# Shaping a minibinder for a Microcystis DUF2845 protein

The target is a DUF2845 domain-containing protein from Microcystis. Its binding site is a set of beta strands and adjoining loops, where aromatic and aliphatic side chains lie among polar and charged ones.

Target sequence: MRTLFLLFICLFWGKTTLAETLQTRNFIVKITRNCPEGKVVCNNVSYTGTSLRTAESIKLTGRTVYRLCSDRVTPCQFLGYEFINRNYRYFVRESGIIRVYKNGKLLLEETGSWQD

The starting design is a helical minibinder of 65 residues: SAEERLAILIAHISPRFQARFDDVLRGRFPGLSAAEILERLREVVEELFPNPEDAERFRALLERV

Backbone model:
Amino acid sequence: MRTLFLLFICLFWGKTTLAETLQTRNFIVKITRNCPEGKVVCNNVSYTGTSLRTAESIKLTGRTVYRLCSDRVTPCQFLGYEFINRNYRYFVRESGIIRVYKNGKLLLEETGSWQD
Amino acid sequence: SAEERLAILIAHISPRFQARFDDVLRGRFPGLSAAEILERLREVVEELFPNPEDAERFRALLERV
């Protein structure tokens, strides 16, 4: 009886987000950082985008993007995530905007809400 | 719009389909509008994807866009 209550409290307190999910009008985008917790710059970020229209998905690997500080070396402001697949570039801003470029030209842009 | 529908279709299909779609657009559909491309793709699915499983998957995607 008493031990069950303590386990329940520990589970809630220790909960961490394993992935970030952005939901837009047409897409669900899951982003996972595959780097040690606390590492600022991560070059191993997973992207899984699912179309709400077709149920099709694309899986990509990319990186965190930062604005550099005045020393041109230190990461200063987190801007979002970048994923490249051949001539396609996916940029997911921290503000919850997804942009997809094809051959350097904007293909689509959607604003969504982070779910976690 | 047809432009939005085409963009939604190609942005989140698998990389294999995405690459094949790009090759087709570059080689066979130069200068077509988005609406014309969407219509044309249905007609040439088997030519685009010789593997019948891939062709069937792509045809199903076109119906959902």

All structures here come from modelling, and every effect on binding is predicted from them rather than measured. Each variant adds one mutation to the incumbent, the best design so far, and is compared with it.

## 1. R57K

Arg57, in the binder's helix 4, forms a salt bridge with target Glu56. What happens when lysine supplies the positive charge?

Result: The mutation is predicted to be neutral, and the incumbent stays. Lys57 makes no lasting contact with the target, and binder Ala11 loses target Val100. Meanwhile, binder His12 gains a backbone hydrogen bond with target Ser57, and binder Ile13 meets target Glu56. These gains may offset the losses.

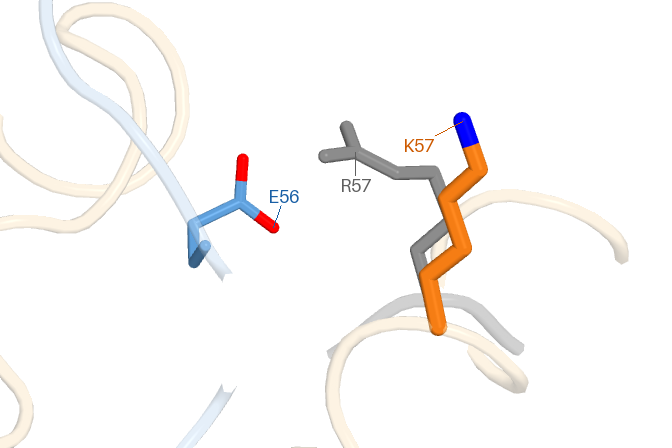
R57K beside target Glu56, with the old side chain in gray, the new one in orange and the target residue in blue. Only one of the repeated predictions is pictured each time, with dashes for its possible hydrogen bonds; a bond that most other predictions lack is treated as absent in the text.

## 2. L61A

Binder Leu61, also in helix 4, rests against target Thr54 and Glu56. What does shortening it to alanine do?

Result: Computed binding goes up sharply, and this variant becomes the incumbent. Ala61 touches only Thr54. In the binder's loop, Ile13 now packs against target Glu56, and Ser14 forms a backbone-to-backbone hydrogen bond with target Ser57. The smaller side chain probably lets the loop settle against this target strand.

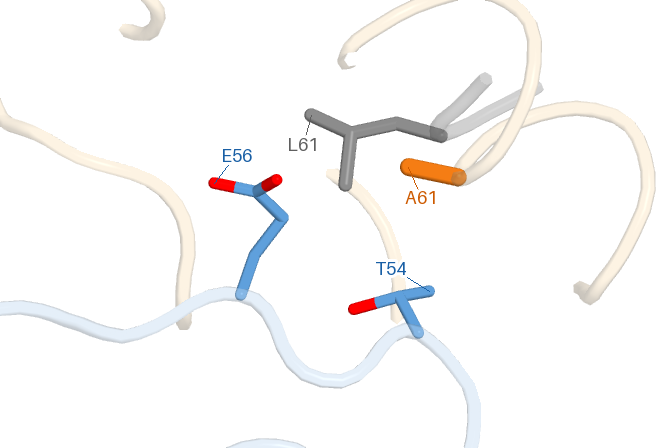
L61A with target Thr54 and Glu56.

## 3. A61Q

Binder Ala61 contacts target Thr54 alone. How does a longer, polar glutamine fare in its place?

Result: The modelled interface deteriorates greatly, so alanine stays. Gln61 reaches target Thr54 and Glu56, as leucine did. The contacts just gained by binder Ile13 and Ser14 disappear, and binder Ala11 loses target Leu108. Since leucine and glutamine differ in polarity, their shared problem seems to be size.

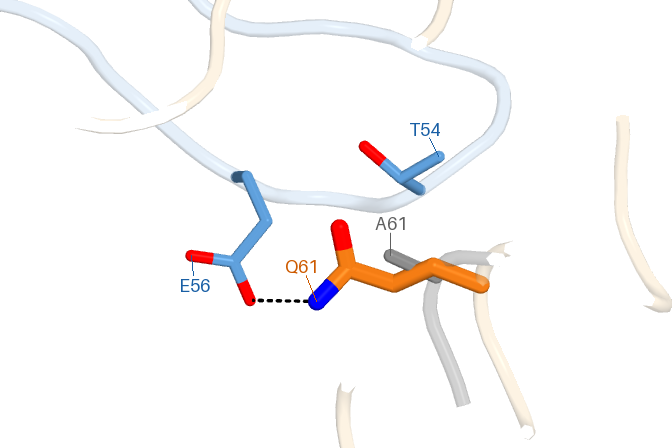
A61Q with target Thr54 and Glu56.

## 4. L25I

Leu25, in the binder's helix 2, has no consistent contact with the target. Does exchanging it for its isomer, isoleucine, matter?

Result: The variant comes out ahead in the prediction and is the new incumbent. Ile25 also lacks a regular target partner, so the contacts do not explain the gain. A change in the binder's own packing is one possibility.

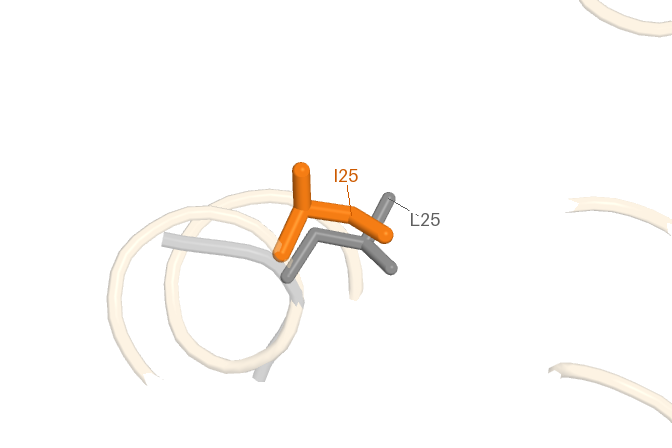
L25I, with no target residue near enough to be drawn.

## 5. D22G

Binder Asp22, in helix 2, hydrogen-bonds to target Asn87 and Tyr88, lies against that tyrosine, and forms a salt bridge with target Lys102. What follows when glycine replaces it?

Result: The mutation is predicted to be strongly deleterious and is dropped. The binder can no longer be placed reliably on the target. Loss of the carboxylate's polar network is a likely cause, and glycine may also loosen the helix.

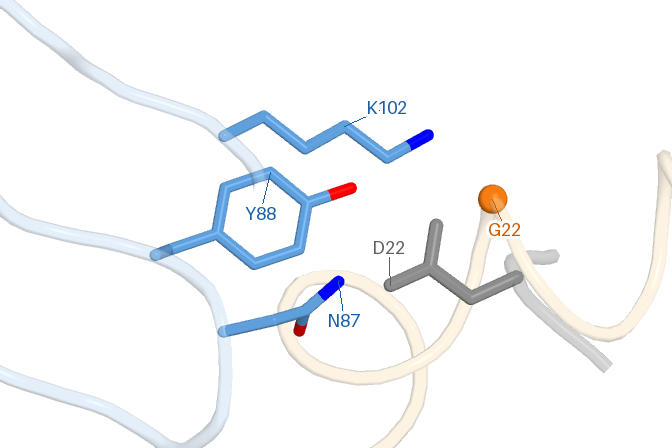
D22G laid onto the earlier design's pose, with target Asn87, Tyr88 and Lys102.

## 6. I10R

Ile10, in the binder's helix 1, makes a hydrophobic contact with target Leu107. How does arginine, with its long stem and charged tip, compare?

Result: Computed binding goes down steeply, and Ile10 is retained. The modelling finds no dependable arrangement of the complex. Presumably arginine is a poor partner for the leucine, and its charge may be unwelcome near target Lys102.

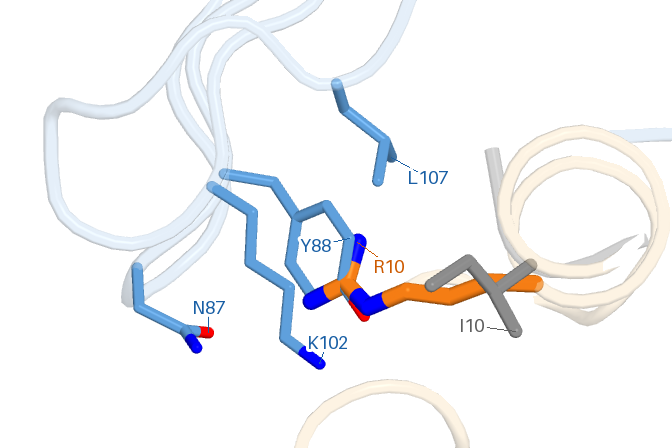
I10R laid onto the earlier design's pose, with target Asn87, Tyr88, Lys102 and Leu107.

## 7. A7L

Binder Ala7, in helix 1, sits against target Leu107 and Leu108. What does a larger hydrophobic side chain do here?

Result: This variant comes out far behind in the prediction, so Ala7 remains. Leu7 touches Leu107 but not Leu108, and binder Ile10 loses its own contact with Leu107. The extra bulk probably props the helix away from a surface that a methyl group already fits.

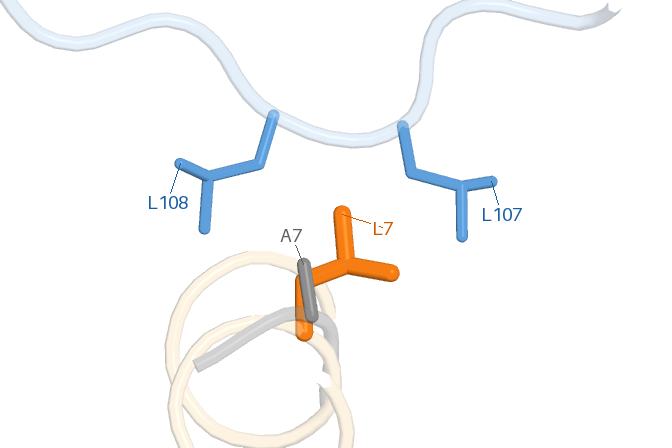
A7L with target Leu107 and Leu108.

## 8. D22S

Binder Asp22 engages target Asn87, Tyr88 and Lys102. Serine can form hydrogen bonds, though it is shorter and uncharged. Can it stand in?

Result: The modelled interface deteriorates severely, and the incumbent keeps aspartate. As with glycine, no trustworthy binding geometry emerges. A hydroxyl apparently cannot replace the reach and charge of the carboxylate.

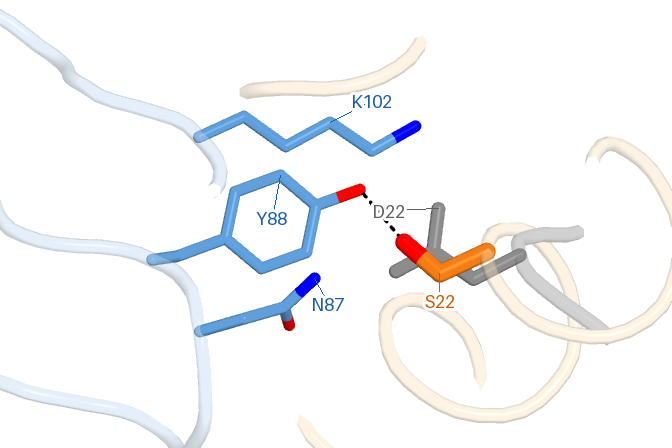
D22S with target Asn87, Tyr88 and Lys102.

## 9. A19W

Ala19, in the binder's helix 2, touches target Arg86. What is the effect of placing a tryptophan ring there?

Result: Computed binding goes down, and the mutation is not kept. Trp19 packs against target Asn85 and Arg86 and hydrogen-bonds to Asn85, but the backbone bond between binder Ser14 and target Ser57 is lost. Accommodating the ring may shift the binder enough to cost more than the local contacts provide.

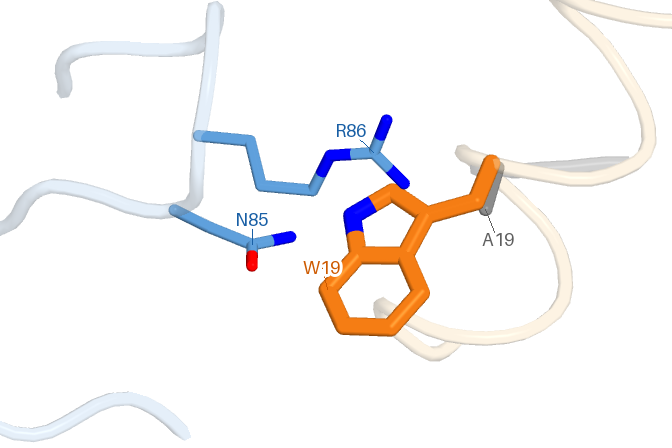
A19W with target Asn85 and Arg86.

## 10. F21I

Binder Phe21, in helix 2, only grazes target Tyr88 and Lys102. What happens when isoleucine replaces the ring?

Result: The modelled interface improves, making this variant the incumbent. Ile21 has no persistent target contact, and binder Pro15 stops touching target Asn85, so the contacts leave the gain unexplained. Perhaps a smaller hydrophobic side chain fits more easily at the rim of the interface.

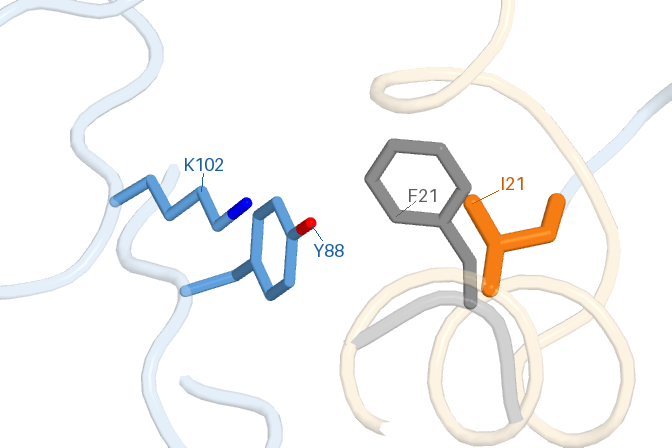
F21I with target Tyr88 and Lys102.

## 11. R64D

Arg64, in the binder's helix 4, lies against target Thr54 and hydrogen-bonds to its backbone. What does reversing the charge do?

Result: The change is predicted to be highly deleterious, and Arg64 stays. Asp64 merely brushes target Arg53. Binder Ile10, Ala11 and Ala19 lose their packing with target Leu107, Leu108 and Arg86, respectively, and binder Asp54 comes near the similarly charged target Glu56. Binder His12 does gain a backbone bond with target Ser57, and binder Pro15 regains target Asn85. Aspartate lacks arginine's length and hydrogen-bond donors, so this end of the helix probably loses its anchor.

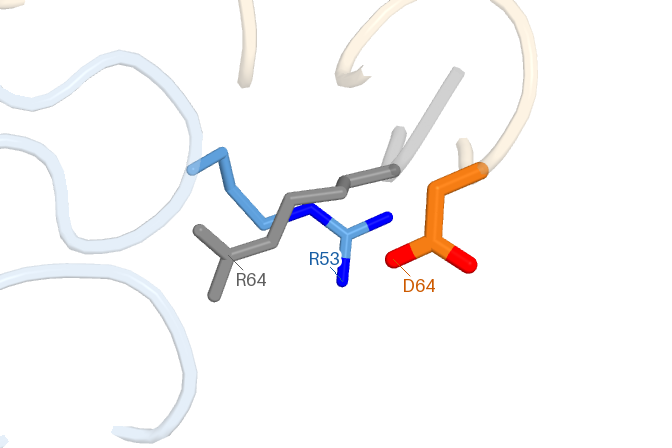
R64D with target Arg53, the old binder laid onto the new pose.

## 12. D22A

In the current incumbent, binder Asp22 forms salt bridges with target Arg86 and Lys102 and hydrogen bonds with target Asn87 and Tyr88. How does helix-friendly alanine perform here?

Result: Computed binding goes down heavily, leaving the incumbent unchanged. The binder's position on the target is again uncertain. Because alanine suits a helix, the common problem with glycine, serine and alanine is most likely the missing carboxylate.

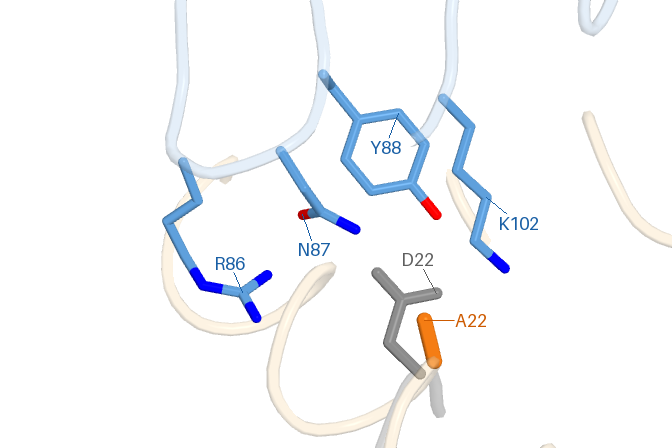
D22A laid onto the earlier design's pose, with target Arg86, Asn87, Tyr88 and Lys102.

## 13. A61E

Binder Ala61 still rests on target Thr54. What does glutamate bring to this position?

Result: The variant comes out behind in the prediction by a wide margin and is set aside. No reliable complex is obtained. Glutamate probably crowds the site as leucine and glutamine seem to, while adding repulsion from target Glu56.

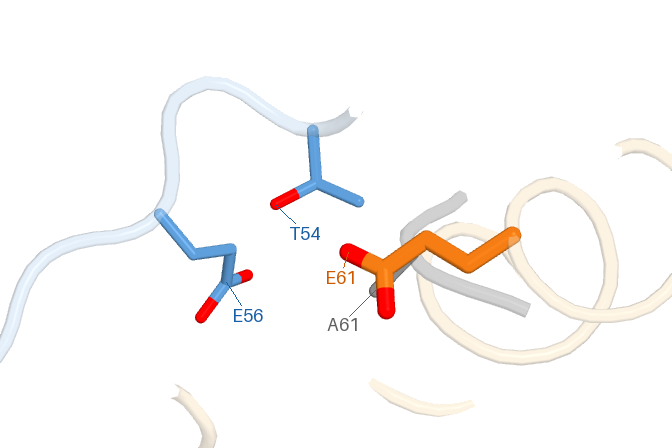
A61E with target Thr54 and Glu56.

## 14. Q18R

Gln18, in the binder's helix 2, hydrogen-bonds to target Asn85 and Tyr90 and leans on target Tyr88. How does arginine handle that role?

Result: The modelled interface deteriorates, so glutamine is retained. Arg18 keeps the same partners, binder Pro15 gains target Asn85, and binder Arg64 bonds to the backbone of target Arg53. However, binder Ala19 loses target Arg86, and binder Asp22 loses its hydrogen bond to target Asn87. The longer, charged side chain may disturb these neighbors along the helix.

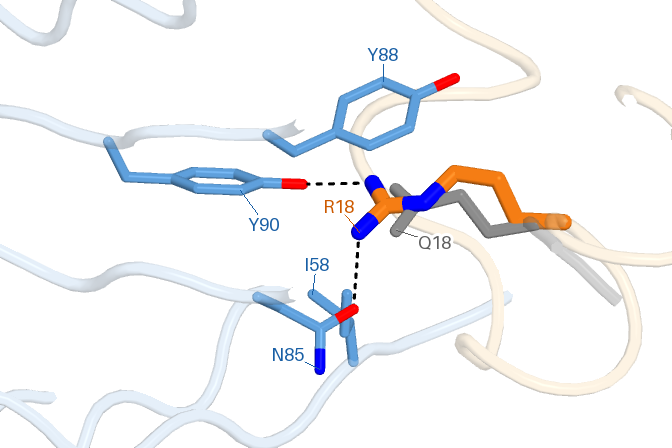
Q18R with target Ile58, Asn85, Tyr88 and Tyr90.

## 15. I13G

Binder Ile13, in the loop after helix 1, packs against target Glu56. How does the design respond to a flexible glycine there?

Result: Computed binding goes down markedly, and Ile13 stays. Gly13 only skims target Glu56, Ser57 and Ile58. Binder Ser14 loses its backbone bond with Ser57, while binder Ala19 and Arg57 lose their packing against target Arg86 and Glu56, respectively. Isoleucine likely supplies both contact surface and a restraint on the loop's shape.

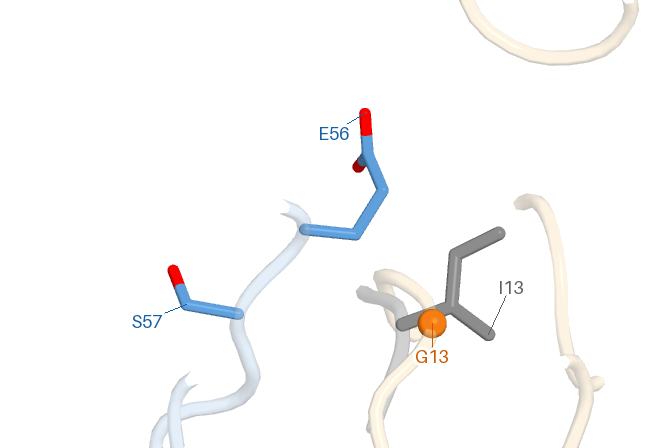
I13G with target Glu56 and Ser57.

## 16. I13S

Binder Ile13 lies against target Glu56, next to the bond between binder Ser14 and target Ser57. What about a small, polar serine in its place?

Result: The mutation is predicted to be deleterious, though less so than glycine, and is not adopted. Ser13 makes only glancing contact with target Glu56, Ser57 and Ile58. The backbone bond to Ser57 passes from binder Ser14 to His12, binder Arg64 gains contacts with target Arg53, and binder Ile10 loses target Leu107. Serine may restrain the loop more than glycine does while still lacking isoleucine's packing surface.

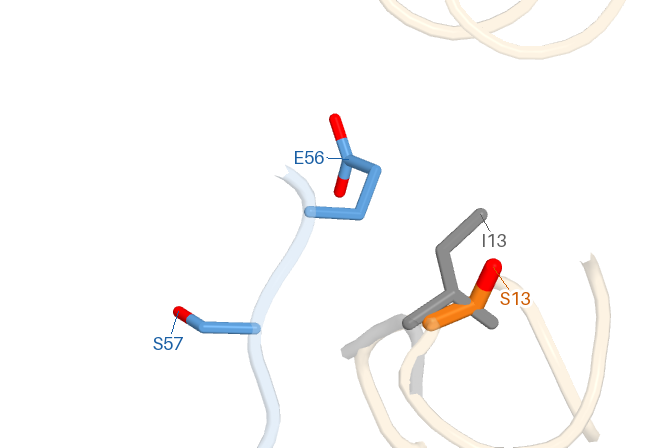
I13S with target Glu56 and Ser57.

## What this target wants from a binder

The best design of the series carries L61A, L25I and F21I. It comes out far ahead of the start in the prediction, and its interface is modelled with confidence.

Final sequence: SAEERLAILIAHISPRFQARIDDVIRGRFPGLSAAEILERLREVVEELFPNPEDAERFRAALERV

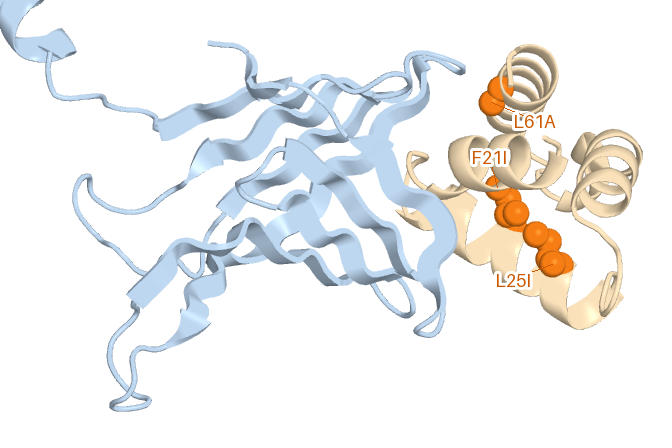
The whole final complex, with the target in pale blue, the binder in pale orange and the side chains that differ from the start as orange spheres.

On binder helix 1, the predictions favor a close hydrophobic fit to target Leu107 and Leu108, with a small Ala7 and an aliphatic Ile10. In the following loop they favor Ile13 against target Glu56, alongside backbone pairing between binder Ser14 and target Ser57. Binder His12 sits among target Phe27, Tyr47, Gly49 and Ile58, and binder Ile8 and Ala11 add further packing, although no variant tests these three positions.

On binder helix 2, the clearest predicted preference is for Asp22, whose carboxylate links target Arg86, Asn87, Tyr88 and Lys102. A neutral Gln18 and a small Ala19 suit the same face, and isoleucine is favored at binder positions 21 and 25 for reasons the contacts do not reveal. On helix 4, the predictions favor a small Ala61 against target Thr54 and a long Arg64 that donates a hydrogen bond to that threonine's backbone. Binder position 57 accepts either arginine or lysine.

The predictions argue against added bulk at binder positions 7, 19 and 61, arginine at 10 or 18, glycine or serine at 13, aspartate at 64, and removal of the carboxylate at 22. Overall they favor side chains that leave neighboring interactions intact, even over those that make more contacts of their own.